# Designing a minibinder for ribosomal protein bL21

The target was bacterial large ribosomal subunit protein bL21.

Target sequence: MTIAVIATGGKQYIVTKDTKVRVEKIDGKKGDTVTFDTVLLIADDAGKACKLGTPKIAGAVVTAKILRQGRAKKVIIGKYKNKTRYRRTQGHKQYFTEVEISNIQEKKG

Starting binder: DPYYFSNEEYGAIIADIIIMILNFLGYAKSYPAKYLPKNYSKKEVLRKLKRYLKILEKELKKETGDDRKIVKILIKVIKNFIKELSQ

In silico complex, binder last:
């Protein structure tokens, strides 16, 4: 399994091939291919040293396919470590693009 | 009521680690981050890496399937950084 960390829309996401990730909205329709060319890290489970960006890995890309556009609550939990019950949620309705990761390429080539 | 980290939350942890390491190594001025004006000492970077490692080891106990594999890779990445910086 190979993982990457991409940056898009001012946020960072860990991704793996064939997984679904909700990212900050990107223009496009279901089936469109998107390319993330800001890749901060690539690592795998083979135990080798990771490839680290300075600040991004030159030539690395992650490709994905848009599955849908949506809007959903984003739950922010970090401030609810009090002794009160977890019955309350905080959320901001945020537009997102759901993508399926097609490939993680260490070097465009 | 278990809480599971999202792909974005894992991404933010790794991005914070990358920024700290690049700042310590002197590359950080080309990276737009709100924490950039401070040069991190080696001690501070190692302390934060060890803290993130403990957080991820706790998260690993809660995760299953592919998410567990992802957390294992992240733990290896952090351990390798700690090893390299401790030399």
């Amino acid at each position: 399994m190979t993982i990457a960390v991409i940056a898009t829309g001012g946020k960072q996401y860990i991704v793996t091939k064939d997984t679904k990730v909700r990212v900050e909205k990107i223009d496009g329709k279901k089936g469109d291919t998107v390319t993330f060319d800001t890749v901060l890290l690539i690592a795998d489970d083979a135990g080798k040293a990771c490839k680290l960006g300075t600040p991004k890995i030159a030539g690395a890309v992650v490709t994905a396919k848009i599955l849908r556009q949506g809007r959903a609550k984003k739950v922010i939990i970090g401030k609810y470590k009090n002794k009160t019950r977890y019955r309350r949620t905080q959320g901001h309705k945020q537009y997102f693009t759901e993508v399926e990761i097609s490939n993680i390429q260490e070097k465009k080539g | 009521d278990p809480y599971y980290f999202s792909n974005e939350e894992y991404g933010a942890i790794i991005a914070d680690i990358i920024i700290m390491i690049l700042n310590f190594l002197g590359y950080a001025k080309s990276y737009p981050a709100k924490y950039l004006p401070k040069n991190y000492s080696k001690k501070e970077v190692l302390r934060k890496l060890k803290r993130y490692l403990k957080i991820l080891e706790k998260e690993l106990k809660k995760e299953t399937g592919d998410d567990r594999k992802i957390v294992k890779i992240l733990i290896k990445v952090i351990k390798n950084f700690i090893k390299e910086l401790s030399q």

All structures and binding changes were predicted by computer, not measured in the laboratory.

## Variant 1

The starting binder, the first parent sequence, received D1I, Y10W and I70K. Asp1 had no steady contact, Tyr10 touched target Ile14, and Ile70 touched target Ile3, Ile14 and Thr16. The predicted complex was far less stable, with no reliable binding arrangement. Charge at a hydrophobic contact or a bulkier ring could have been responsible.

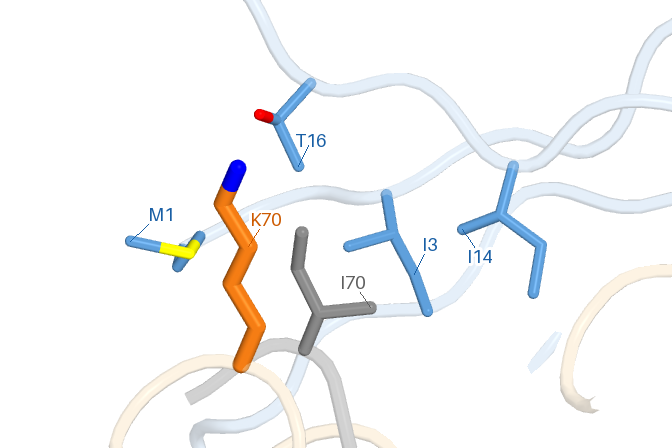
I70K near target Ile3, Ile14 and Thr16, with the old side chain gray, the new one orange and target residues blue. Here and below, any dashes link polar atoms that lie close in one sampled model; the description keeps to bonds found in a majority of the models.

## Variant 2

I14L and I73Q altered binder Ile14, which touched target Val5 and Leu41, and Ile73, which touched target Met1, Ile3 and residues 43–45. The pair was expected to weaken the complex greatly. No dependable placement emerged, perhaps because polar glutamine suited Ile73's partly hydrophobic site poorly.

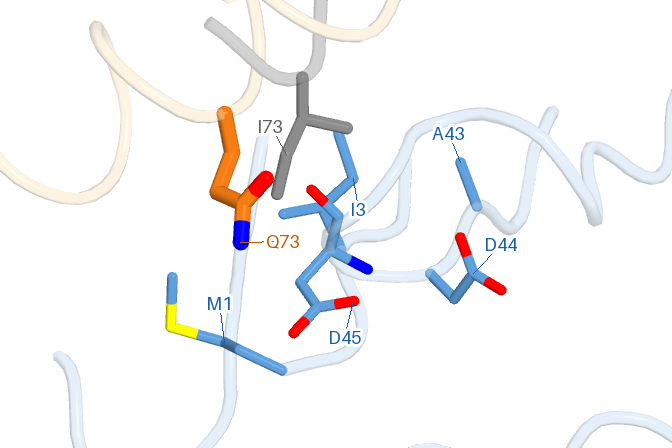
I73Q near target Met1, Ile3 and residues 43–45.

## Variant 3

A12I and F81M replaced Ala12, which grazed target Gln12, and Phe81, which rested on target Leu52. Interaction was predicted to be disfavoured. Neither new residue held a contact, and the binder shifted, breaking the hydrogen bonds from its Asn7 to the target's Ile14 backbone. The aromatic ring may have helped seat helix 3.

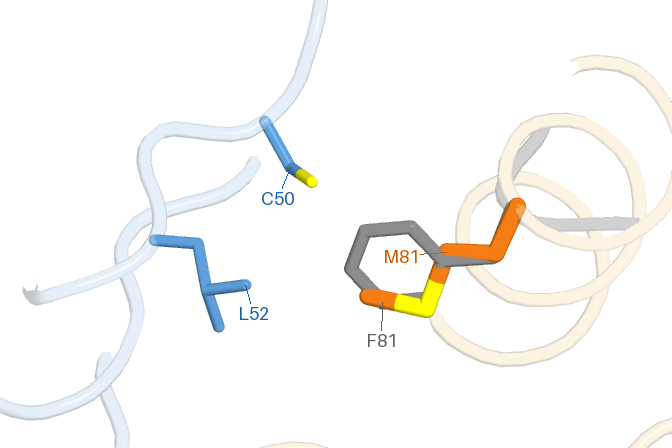
F81M near target Cys50 and Leu52.

## Variant 4

E8S, Y10F and I14R altered helix 1. Glu8 had formed a salt bridge with target Lys11, while Tyr10 and binder Ile14 had covered hydrophobic target residues. The modelled interface became weaker. The binder moved, losing these contacts and its Asn7 hydrogen bonds. Serine could not replace the salt bridge, and arginine probably suited the nonpolar surface poorly.

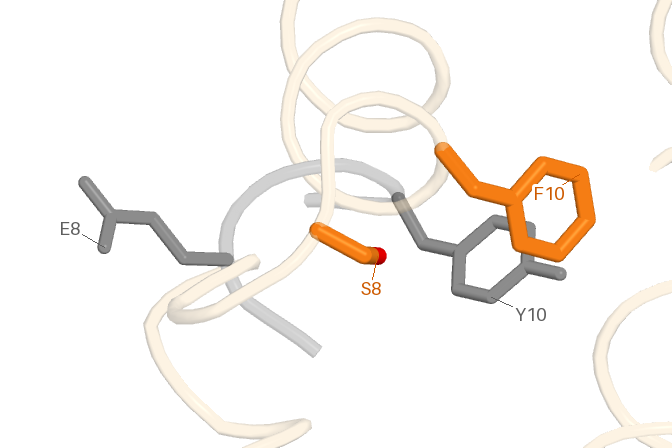
E8S and Y10F, with the old binder laid onto the new pose.

## Variant 5

A15L and L74Y enlarged Ala15, which touched target Gln12, and Leu74, which touched target Ile3 and Ile14. The binder was predicted to bind less avidly. Leu15 reached target Ile14 while Tyr74 lost it, and the binder shifted, again breaking its Asn7 hydrogen bonds. The added bulk may have crowded the interface.

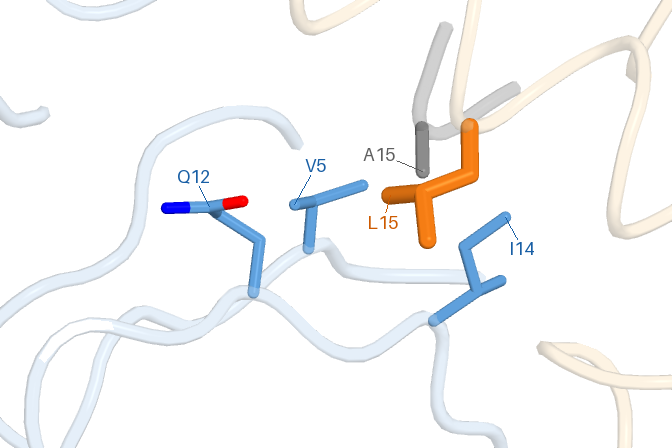
A15L near target Val5, Gln12 and Ile14, with the old binder laid onto the new pose.

## Variant 6

I13M and I14M changed binder Ile13, which had no steady contact, and Ile14, which lay against target Val5 and Leu41. The model suggested enhanced recognition, and this became the parent sequence. Met13 made no lasting contact, whereas Met14 kept target Val5 and exchanged Leu41 for Ile14. Flexible, unbranched methionine may have fitted better, although neither mutation was tested alone.

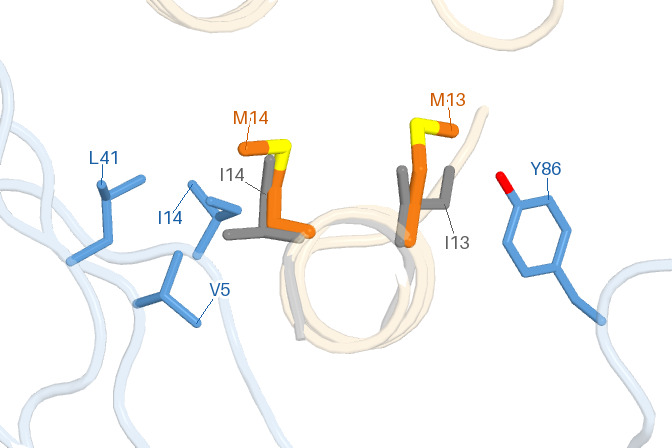
I13M and I14M near target Val5, Ile14 and Leu41.

## Variant 7

A15G and D66K replaced Ala15, against target Gln12, and Asp66, against target Met1. The computed complex appeared more stable, and both mutations were carried forward. Gly15 only brushed target Gln12, while Lys66 kept Met1 and added Thr19. Glycine may have allowed a closer fit, and lysine offered longer reach and a positive charge near target Asp18.

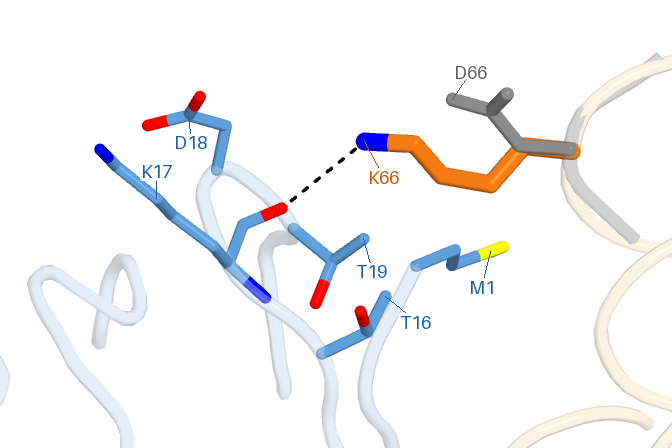
D66K near target Met1 and residues 16–19.

## Variant 8

Y27Q and A33V changed two loop residues: Tyr27, which touched target Thr54, and Ala33, which had no steady contact. The pair was expected to weaken the complex. Gln27 still touched target Thr54 and Val33 gained nothing, so the contacts did not explain the decline.

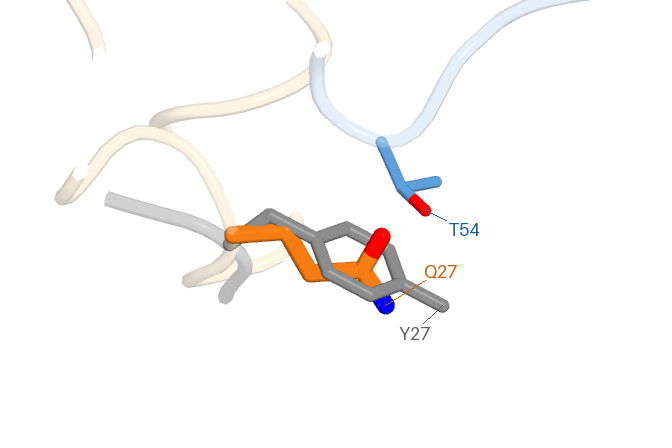
Y27Q beside target Thr54.

## Variant 9

K66E and L74G replaced Lys66, on target Met1 and Thr19, and Leu74, in the target's Ile3 patch. Interaction was predicted to be strongly disfavoured. The binder shifted, Glu66 moved to target Thr16, and Gly74 scarcely reached Ile3. Glycine probably left a gap and loosened helix 3, while the charge reversal may have added to the cost.

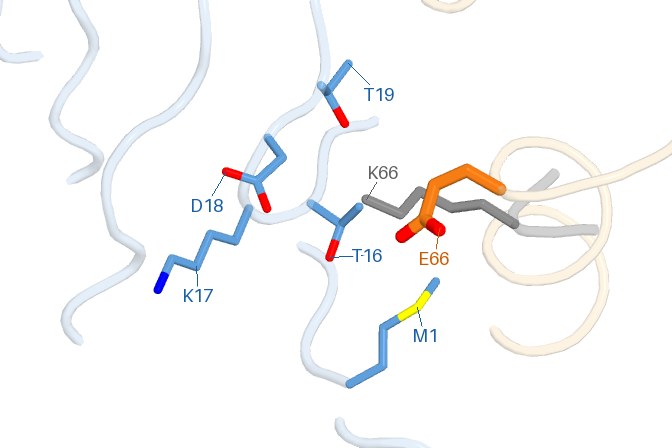
K66E near target Met1 and residues 16–19.

## Variant 10

Y27Q was paired with L74I. Tyr27 had touched target Thr54, and Leu74 target Ile3 and Ile14. The modelled interface was about as strong as before, and the parent sequence stayed. Gln27 grazed target Thr54, and Ile74 retained only target Ile14. A similarly sized hydrophobic residue seemed acceptable at position 74.

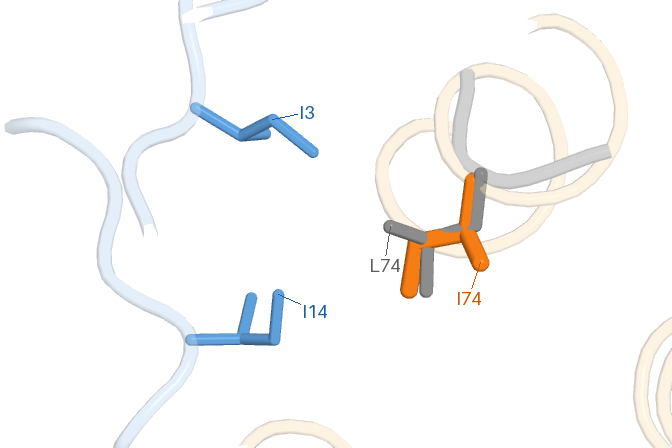
L74I near target Ile3 and Ile14.

## Variant 11

D1N and L22Q changed Asp1, which had no steady contact, and Leu22, which lay on target Thr54 and Pro55. Predicted binding was about as avid as before, and neither mutation was kept. Gln22 hydrogen-bonded to the backbone of target Gly53 and Pro55, plausibly compensating for the lost packing.

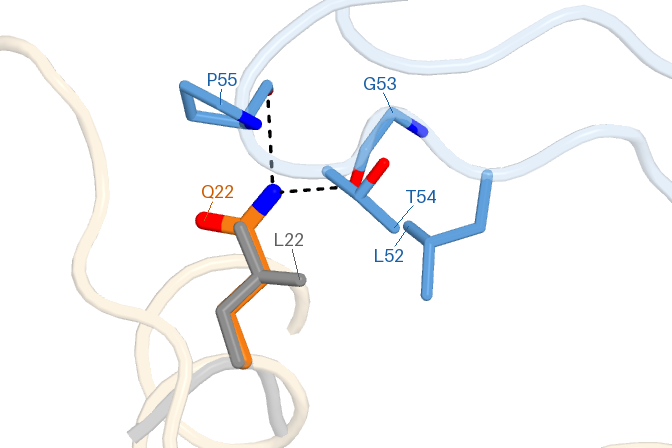
L22Q near target residues 52–55.

## Variant 12

M20A was combined with Y27Q and A33V. Of the old residues, only Tyr27 held a target contact, with Thr54. The model suggested essentially unchanged recognition, and the parent sequence stayed. Gln27 kept that contact, and binder Tyr31 gained a hydrogen bond to target Gln12. Comparison with variant 8 suggested that Ala20 indirectly offset the other mutations' cost.

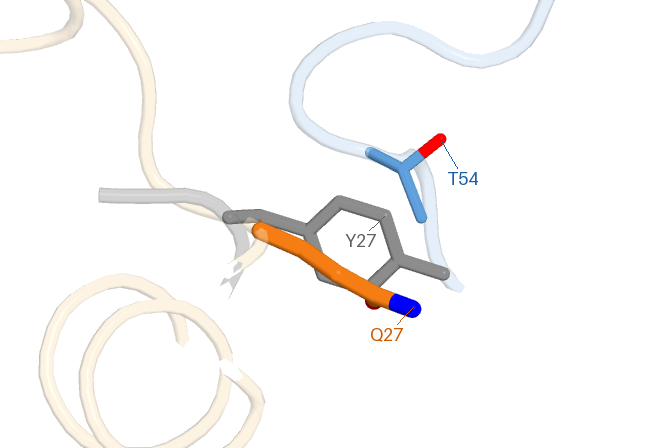
Y27Q beside target Thr54.

## Variant 13

Y4R and A12E replaced Tyr4, which hydrogen-bonded to target Arg22, and Ala12, which grazed target Gln12. The computed complex appeared about equally stable, and neither mutation was kept. Arg4 formed a backbone hydrogen bond with target Lys79, and Glu12 touched target Tyr80 and formed a salt bridge with Lys81. Losses elsewhere, including binder Asn7's backbone pairing, may have cancelled these gains.

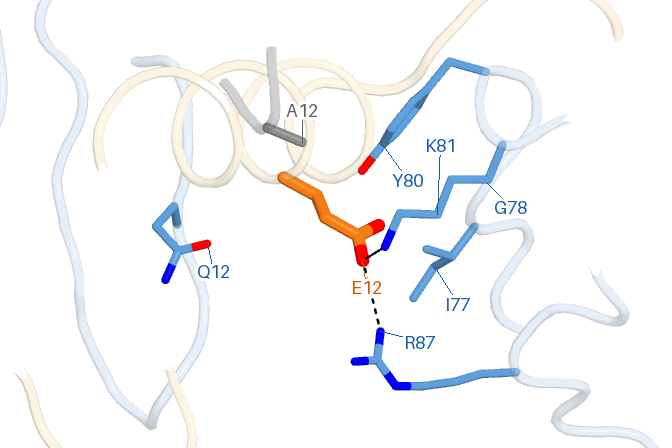
A12E near target Gln12, Tyr80 and Lys81.

## Variant 14

Y27R and K66P replaced Tyr27, on target Thr54, and Lys66, on target Met1 and Thr19. The pair was expected to weaken the complex. Arg27 kept its contact, but Pro66 held none, and binder Asn7 lost its backbone pairing. Proline lacked lysine's reach and may have distorted helix 3.

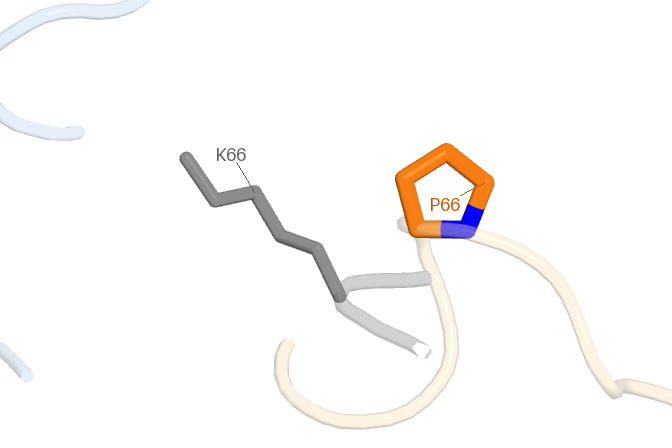
K66P, with the old binder laid onto the new pose.

## Variant 15

M20A, A33V and K50R changed residues in helix 1, a loop and helix 2, none in steady contact with the target. Interaction was predicted to be favoured, and this became the parent sequence. The new residues also lacked steady contacts, so any benefit was presumably indirect, perhaps through the binder's own packing.

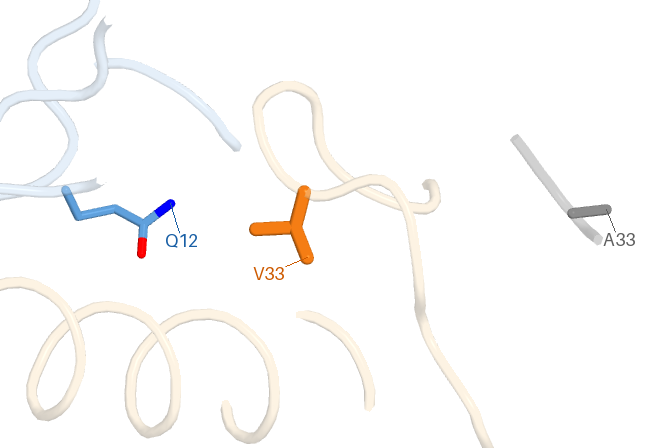
A33V near target Gln12, with the old binder laid onto the new pose.

## Variant 16

G15A, I18V and V77I came next. Gly15 had brushed target Gln12, Ile18 had touched target Val5, Leu40, Leu41 and Leu52, and Val77 target Cys50. The modelled interface became weaker. Ala15 rested on target Gln12, Val18 lost Val5 and Leu40, and Ile77 moved to Ala43 and Gly47. Valine may have been too short to fill the hydrophobic site at binder position 18.

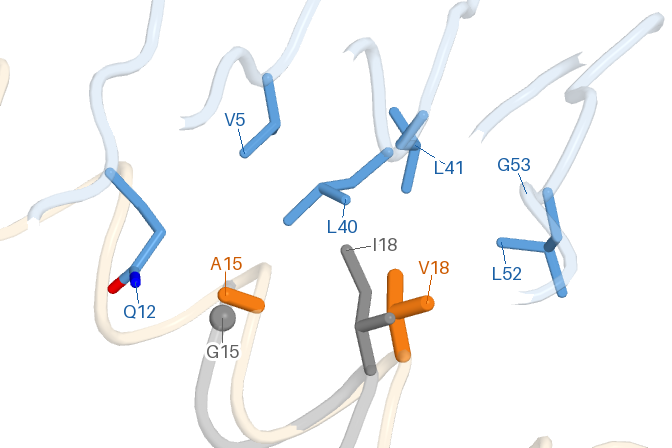
I18V and G15A near target Val5, Gln12, Leu40, Leu41 and Leu52.

## Variant 17

G11N, P32I and I73N replaced Gly11, which skimmed target residues 12–14, Pro32, which had no steady contact, and Ile73, which touched target Met1, Ile3 and residues 43–45. The binder was predicted to bind far less avidly and could not be placed reliably. As in variant 2, position 73 had become polar, although crowding at position 11 was also plausible.

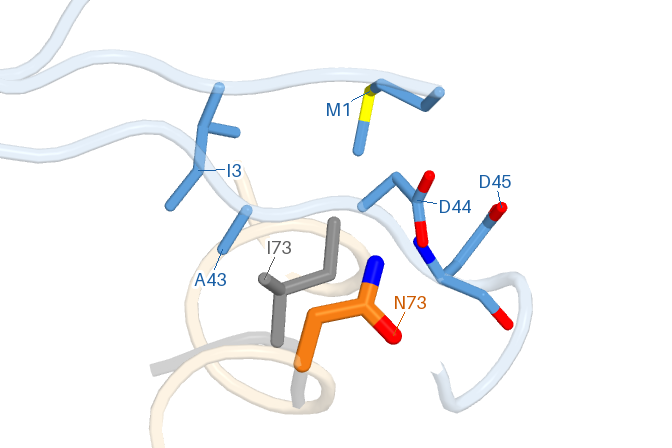
I73N near target Met1, Ile3 and residues 43–45, with the variant laid onto the earlier design's pose.

## Variant 18

Y10F and V33L changed Tyr10, on target Ile14, and Val33, which had no steady contact. The model suggested little effect on recognition, and the parent sequence stayed. Phe10 still touched target Ile14, so the hydroxyl seemed dispensable, and Y10F alone probably did not account for variant 4.

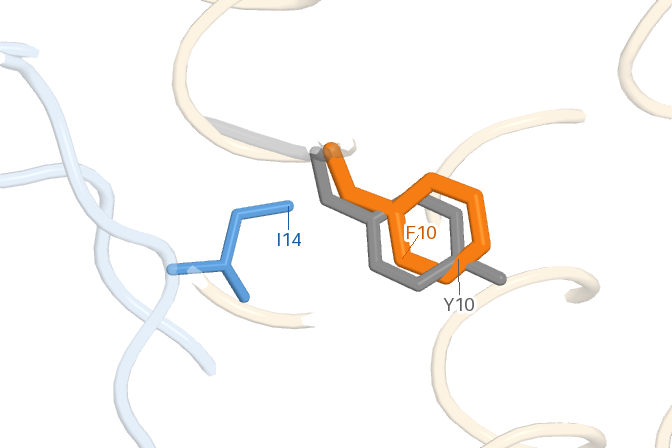
Y10F beside target Ile14.

## What the predictions favoured

The best design was variant 15, carrying I13M, I14M, A15G, M20A, A33V, K50R and D66K. Its interface was confidently modelled, and it was predicted to bind far better than the starting binder.

Final binder: DPYYFSNEEYGAMMGDIIIAILNFLGYAKSYPVKYLPKNYSKKEVLRKLRRYLKILEKELKKETGKDRKIVKILIKVIKNFIKELSQ

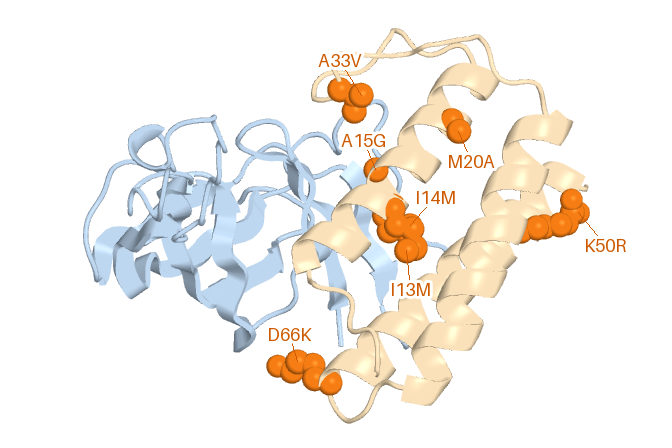
The final complex, with the target pale blue, the binder pale orange and side chains that differ from the start as orange spheres.

Because mutations came in groups, individual preferences remained inferences. The predictions favoured hydrophobic coverage of target Ile3, Val5, Ile14, Leu40, Leu41, Cys50 and Leu52. Binder helix 1 supplied an aromatic ring at position 10, Met14 and Ile18, while helix 3 supplied Ile73, leucine or isoleucine at 74, Val77 and Phe81.

Polar contacts bordered this core: binder Asn7 paired with the target's Ile14 backbone, Glu8 formed a salt bridge with target Lys11, and Lys66 hydrogen-bonded to the target's Lys17 backbone. Binder position 22 accepted either leucine or a hydrogen-bonding glutamine.

The predictions argued for keeping binder positions 11 and 15 small, and against polar or charged residues at 14, 70 and 73, a shorter side chain at 18, glycine or tyrosine at 74, and glutamate or proline at 66.